# Binder design against a Dehalococcoidia endonuclease domain-containing protein

A lone tryptophan sits among the arginines of the site on this target, an endonuclease domain-containing protein from a Dehalococcoidia bacterium. The starting design is a 73-residue minibinder with two helices joined by a loop.

Target: MLMYNNSLKEFAKELRRRMTDAEIRLWARLRLHRLKGYRFQRQRIIGNYIVDFYCPSAKLVIELDGGQHYSEEKQSADSRRDDYLKGKGLSVLRFSDTDALTNTDAVVEEILRRVEQNPL

Starting design: MSKKEKRRAAAEKIQYKLYKIGKASNDLVKDLRKFQFEHLDFDSKAANDSGDLVQILEDIVFGAYRVSKALDD

Predicted complex (target, then binder):
């Protein structure tokens, strides 16, 4: 009884630890076909990358960047990641964590606009 | 056995089942993600369908904890 709850708590903590607050906030708007019936998946594996969100019907990847201003190493890694995804026929939308947390409606509207170019 | 004792016993049977499905779901999430990484093309039906299943299994883990905790009281 108490042992069962402790085990379940640890499983839930393990899963939660893989998500930022920005990812949780955006996922609340995308999950369960909430955005006009479009299917989204989080933390989807594509090749050697794990993308934050993916819409299969729109071939759309959505990435949230952790509030960093600028670095050449991050720019180069993002460019190689974007080139790989584009080479697989995928489009990439990128938002800051700050925008996902504070301008969530605008982020969701932009995502919707992009997926509606590829209807269900 | 009192009504309170019968309710506690029934709750514990459910909590055990929630633990079993929570553990199996958590384990399967790990196995599916490993299989997706090692063997599946991202655009295959199997990758897309198993990606959907992973989200469902994670929701089961969270739900199993939530309900099991609620049944303690």
């Amino acid at each position: 009884m108490l042992m069962y709850n402790n085990s379940l708590k640890e499983f839930a903590k393990e899963l939660r630890r893989r998500m930022t607050d920005a990812e949780i906030r955006l996922w609340a708007r995308l999950r369960l076909h909430r955005l006009k019936g479009y299917r989204f998946q989080r933390q989807r594996i594509i090749g050697n990358y794990i993308v934050d969100f993916y819409c299969p019907s729109a071939k759309l990847v959505i990435e949230l960047d952790g509030g960093q201003h600028y670095s050449e190493e991050k720019q180069s890694a993002d460019s190689r990641r974007d080139d790989y995804l584009k080479g697989k026929g995928l489009s990439v939308l990128r938002f800051s964590d700050t925008d996902a947390l504070t301008n969530t409606d605008a982020v969701v509207e932009e995502i919707l606009r992009r997926v509606e170019q590829n209807p269900l | 056995m009192s009504k309170k004792e019968k309710r506690r016993a029934a709750a514990e049977k459910i909590q055990y089942k929630l633990y079993k499905i929570g553990k199996a779901s958590n384990d399967l999430v790990k196995d599916l993600r490993k299989f997706q990484f090692e063997h599946l093309d991202f655009d295959s039906k199997a990758a897309n369908d198993s990606g959907d299943l992973v989200q469902i299994l994670e929701d089961i883990v969270f739900g199993a904890y939530r309900v099991s905790k609620a049944l303690d009281d």

Every structure and outcome here comes from computation, and no affinity has been measured. Each trial changes the baseline, meaning the best design so far.

1. What does K30H do in helix 1, where binder Lys30 forms a salt bridge with target Glu14? Predicted affinity is about the same. Histidine finds no lasting partner, which suggests that the bridge contributes little.

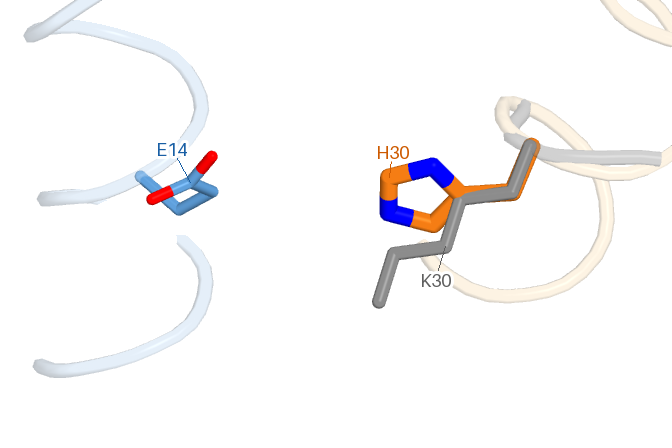
K30H beside target Glu14, with the old side chain gray, the new one orange and target residues blue. Here and below, any dashes link polar atoms that lie close in one sampled model; the text follows the consensus of the predictions, so the two can differ.

2. Binder Asn26, in helix 1, rests against target Phe11; how does N26F fare? Predicted affinity is higher, and the change enters the baseline. The ring reaches target Phe11, Glu14 and Leu15, probably covering this largely nonpolar patch better than a small amide can.

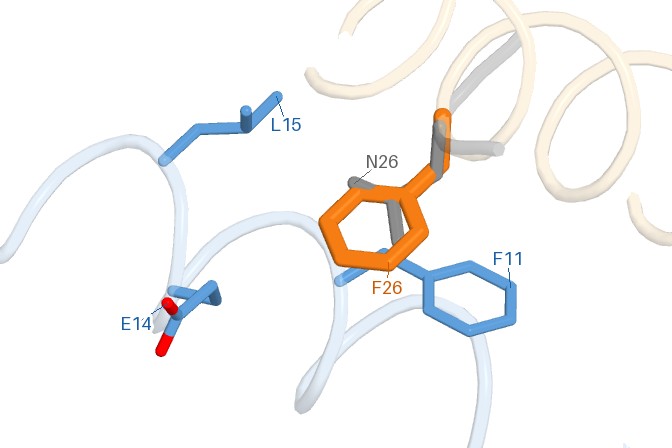
N26F with target Phe11, Glu14 and Leu15.

3. What follows from D27E+Q55Y, when binder Asp27 has no steady partner and Gln55, in helix 2, touches target Trp27 and Gln41 and hydrogen-bonds to the backbone of Phe40 and Arg42? The pair has lower predicted affinity. Tyrosine keeps only the Trp27 contact, and binder Glu27 stays unengaged. The lost bonds may be responsible, though neither change is isolated.

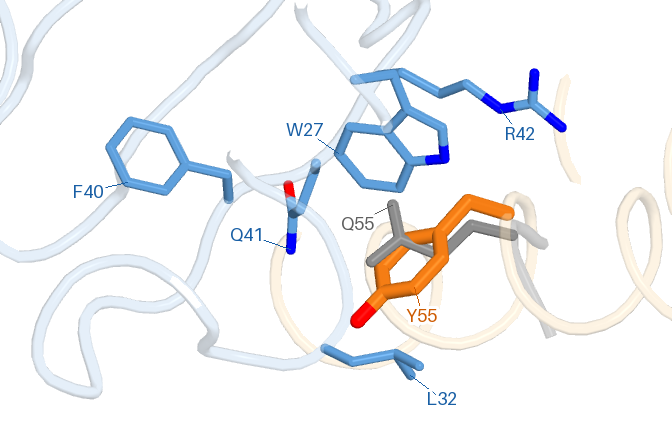
Q55Y with target Trp27, Phe40, Gln41 and Arg42.

4. Binder Glu58, in helix 2, touches target Leu15 and pairs with Arg42; what does E58A bring? Predicted affinity is lower. Alanine only grazes Leu15, and the missing salt bridge likely adds to the cost.

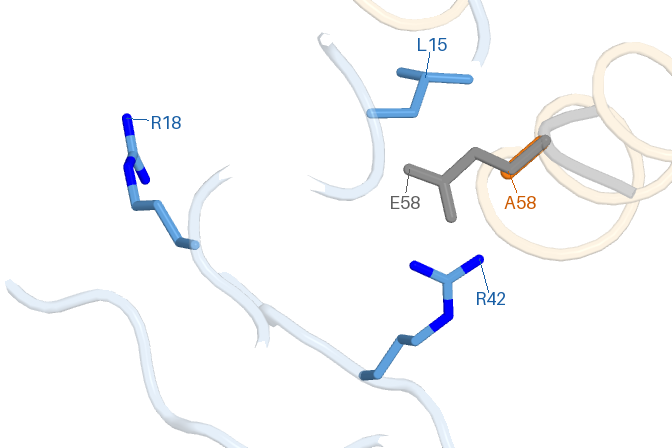
E58A with target Leu15, Arg18 and Arg42.

5. How does F37K+Q55N fare, with binder Phe37 in helix 1 lying on target Ile45, and binder Gln55 engaging target Trp27 and the nearby strand? Predicted affinity comes out higher, so both changes carry forward. Lysine still meets Ile45, while asparagine keeps Trp27 and the Arg42 backbone bond. These contacts do not explain the gain or assign it to either change.

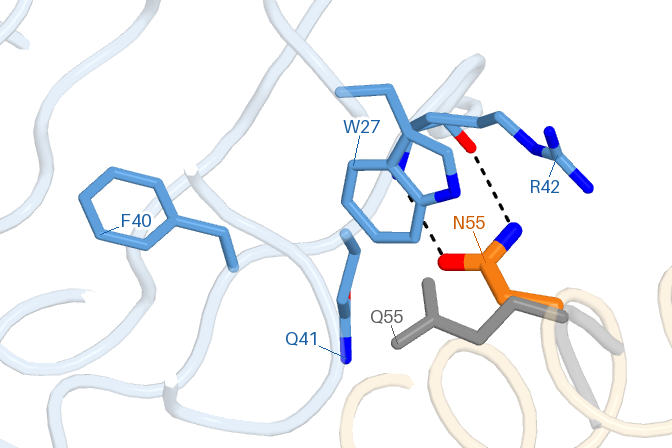
Q55N with target Trp27, Phe40, Gln41 and Arg42.

6. What happens when N55Y alone replaces that asparagine, held against target Trp27 and the Arg42 backbone? The result is lower predicted affinity. Tyrosine lies against target Trp27, Gln41 and Arg42 but lacks the backbone hydrogen bond, a loss that extra packing apparently cannot repay.

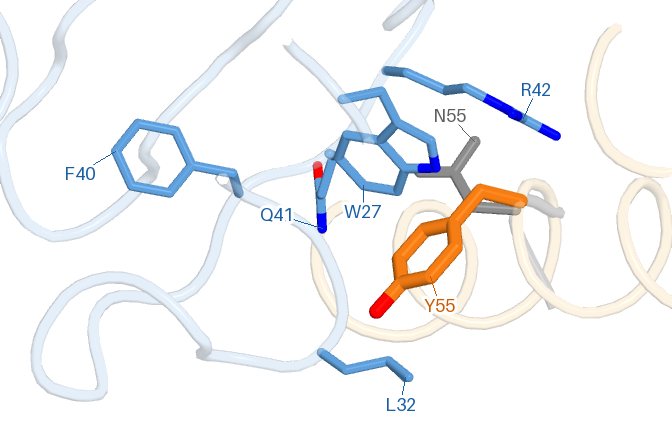
N55Y with target Trp27, Gln41 and Arg42.

7. What about G51Q+N55Y, which replaces the same asparagine along with binder Gly51, a helix 2 residue brushing target Gln41? Predicted affinity is level with the baseline. Both new residues bond to the target's Arg42 backbone, and glutamine also contacts Gln41 and Arg44. G51Q seems to offset the tyrosine's cost, perhaps by restoring backbone bonding.

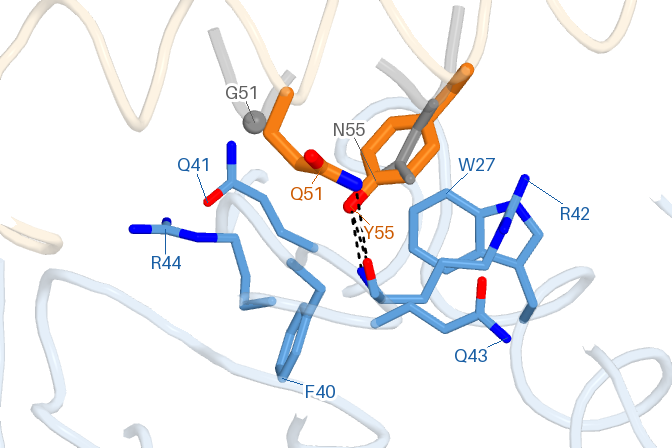
G51Q+N55Y with target Trp27, Gln41, Arg42 and Arg44.

8. What does G51Q do alone, given glycine's faint contact with target Gln41? Predicted affinity hardly moves. Glutamine bonds to the backbone of target Arg42 and Gln43, but binder Lys37 and Asp52 lose their packing against target Ile45 and Arg39, respectively. Gains and losses may cancel.

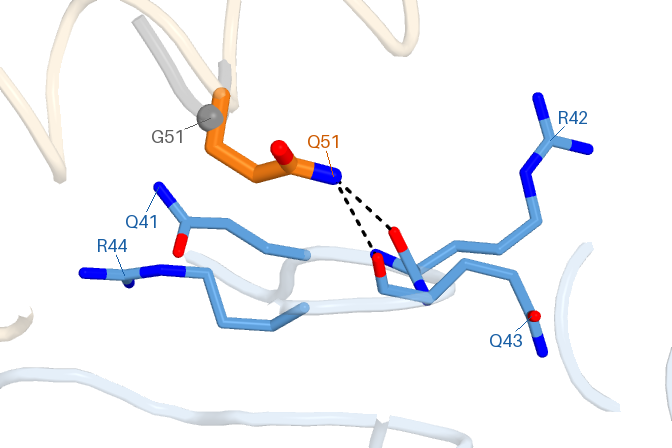
G51Q with target Gln41, Arg42, Gln43 and Arg44.

9. Binder Arg7, early in helix 1, has no stable target contact; does R7Y matter? Predicted affinity is essentially unchanged. Tyrosine finds no partner either, presumably because this position is too far from the target.

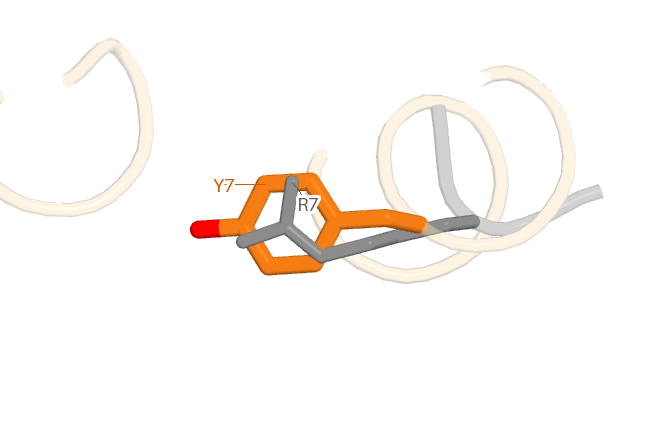
R7Y, with no target residue near enough to draw.

10. Binder Phe62, in helix 2, nestles against target Ala12, Leu15, Arg16 and Met19; how does F62L fare? Predicted affinity is lower. Leucine loses Met19, and neighboring binder Val61 loses target Ala12, suggesting that the smaller side chain fits this patch less fully.

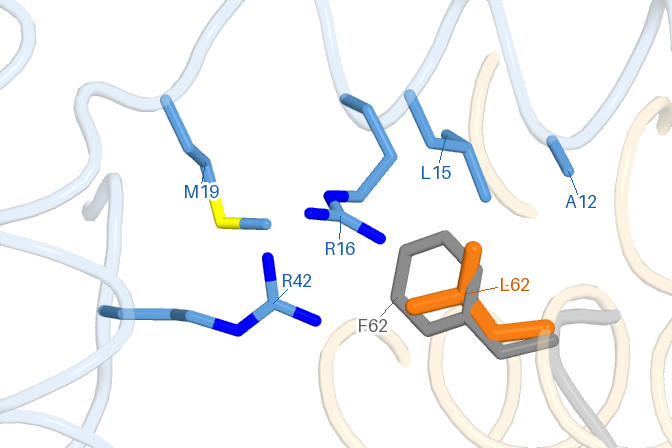
F62L with target Ala12, Leu15, Arg16 and Met19.

11. What comes of E12L+F62S, which alters that phenylalanine and binder Glu12, a helix 1 residue touching target Met1? Predicted affinity is far lower. Leucine retains Met1, but serine merely skims target Ala12. Lost nonpolar packing is the likely cause, consistent with trial 10, although E12L may contribute.

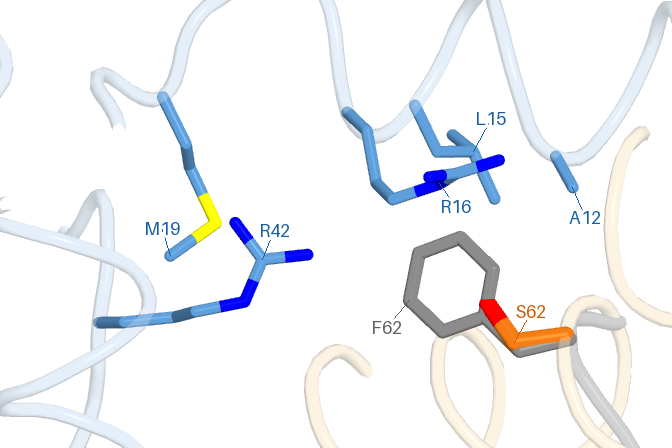
F62S with target Ala12, Leu15, Arg16 and Met19.

12. How does V29I+N55D fare, where binder Val29 in helix 1 grazes target Leu15 and binder Asn55 meets target Trp27 and the Arg42 backbone? This pair gives lower predicted affinity. Isoleucine settles against Leu15 and aspartate keeps asparagine's contacts, but target Arg42 loses its packing with binder Glu58 and its salt bridge with binder Asp59. The added charge may disturb that network, but the changes are not tested separately.

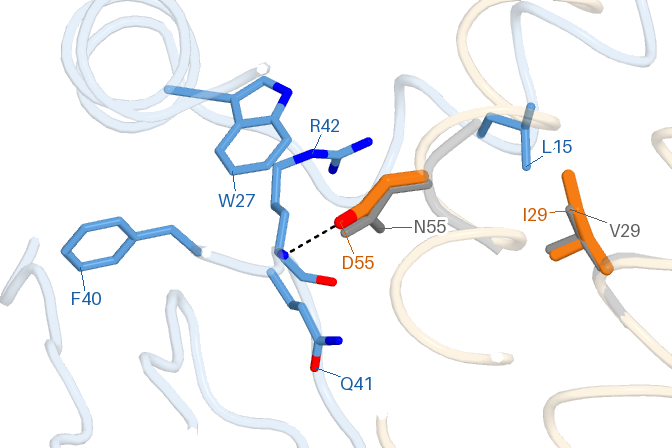
V29I+N55D with target Leu15, Trp27 and Arg42.

13. Binder Asn48, early in helix 2, hydrogen-bonds to target Gln41 and Arg44 and touches Pro56; what does N48D do? Predicted affinity stays about level. Aspartate forms a salt bridge with Arg44, and its backbone gains a bond to target Arg39. The cost of stripping water from the charges may absorb any benefit.

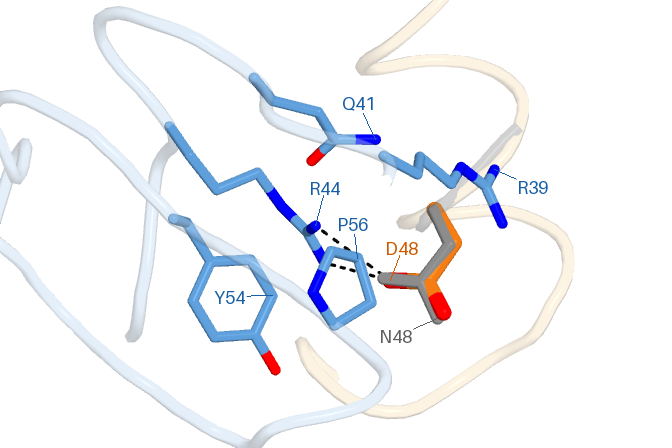
N48D with target Arg39, Gln41, Arg44 and Pro56.

14. Does K69V matter near the end of helix 2, where binder Lys69 just reaches target Asn5? Predicted affinity shows no clear change. Valine's contact is equally faint, so the position appears peripheral.

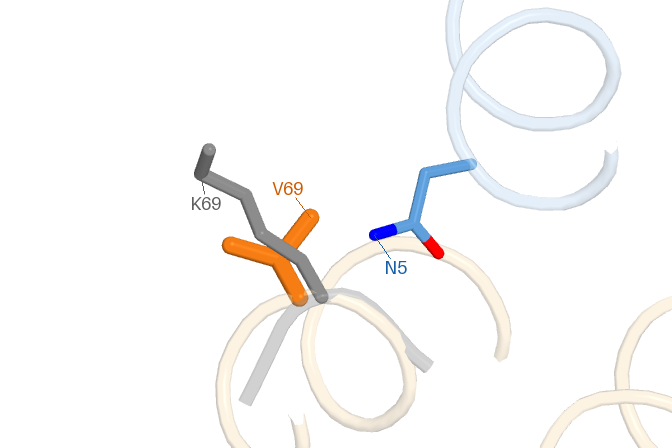
K69V with target Asn5.

15. What follows from F26I+F62W, replacing the binder rings on the target's Phe11 and Met19 patches? The design has far lower predicted affinity. Isoleucine loses target Glu14, tryptophan loses Met19, and binder Val61 parts from target Ala12. Shape seems to matter beyond hydrophobicity, though each change's share is unknown.

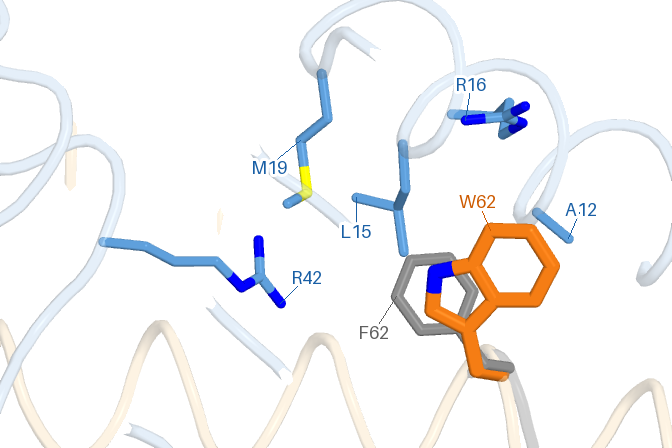
F62W with target Ala12, Leu15, Arg16 and Met19.

16. How does F42L+A47H fare, when binder Phe42 in the loop lies against target Ile46, Tyr54, Lys88 and Leu90, and binder Ala47 in helix 2 brushes target Arg44? Predicted affinity ends up lower. Leucine loses Tyr54 and the loop's backbone bond to Arg44, while histidine bonds to target Arg44 and the Ile45 backbone. A loosened loop may outweigh the new bonds, though either change could be responsible.

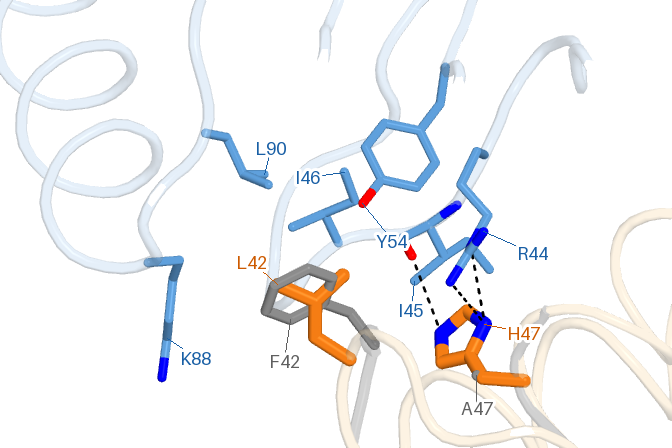
F42L+A47H with target Arg44, Ile45, Ile46 and Tyr54.

17. Binder Leu18, in helix 1, scarcely meets target Leu8; what does L18F bring? Predicted affinity is much as before. The ring also only grazes Leu8, so its bulk probably buries little more of the target.

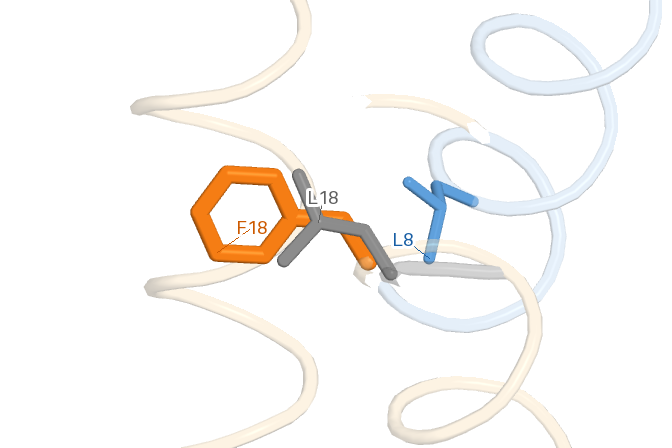
L18F with target Leu8.

18. What does Y16W+R33E do in helix 1, where binder Tyr16 touches target Tyr4 and binder Arg33 meets target Ile45 and the Gln43 backbone? Predicted affinity remains similar. Tryptophan keeps Tyr4, while glutamate keeps Ile45 and exchanges the backbone hydrogen bond for a salt bridge with target Arg18, possibly an even trade.

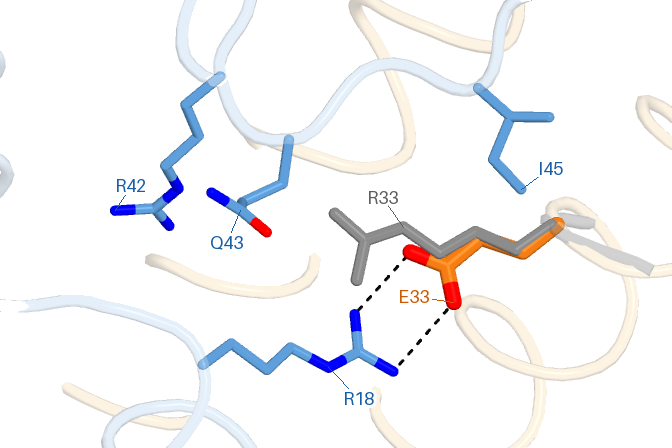
R33E with target Arg18, Gln43 and Ile45.

The best design overall carries N26F+F37K+Q55N. Its predicted affinity is far higher than the starting design's, and its interface is modelled with confidence.

Final design: MSKKEKRRAAAEKIQYKLYKIGKASFDLVKDLRKFQKEHLDFDSKAANDSGDLVNILEDIVFGAYRVSKALDD

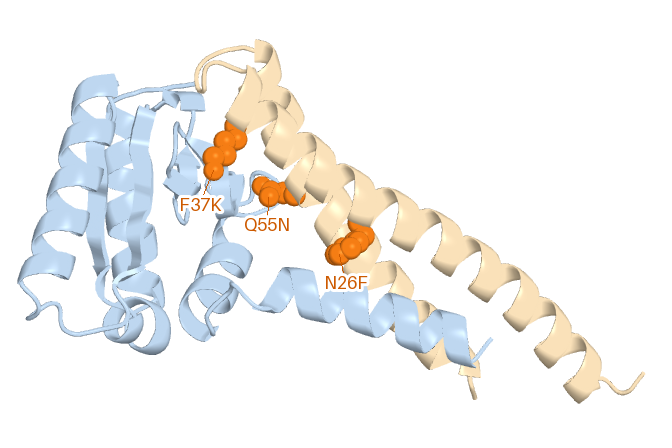
The final complex, with the target pale blue, the binder pale orange and the changed side chains as orange spheres.

The predictions favor phenylalanine at binder positions 26 and 62, covering the target's helical surface around Phe11, Leu15 and Met19. With less direct evidence, they also favor it at position 42, against target Ile46 and Tyr54. Along the target's strand, they favor a neutral amide at binder position 55 that bonds to the Arg42 backbone. Nearby they favor glutamate at position 58, which joins binder Asp49, Asp52 and Asp59 in pairing with the target's arginines.

The predictions argue against smaller side chains at position 62, alanine at 58 and tyrosine alone at 55. They also disfavor the pairs F26I+F62W, V29I+N55D and F42L+A47H. Changes at the fringe of the interface, and extra salt bridges or hydrogen bonds, bring no clear predicted gain in these trials.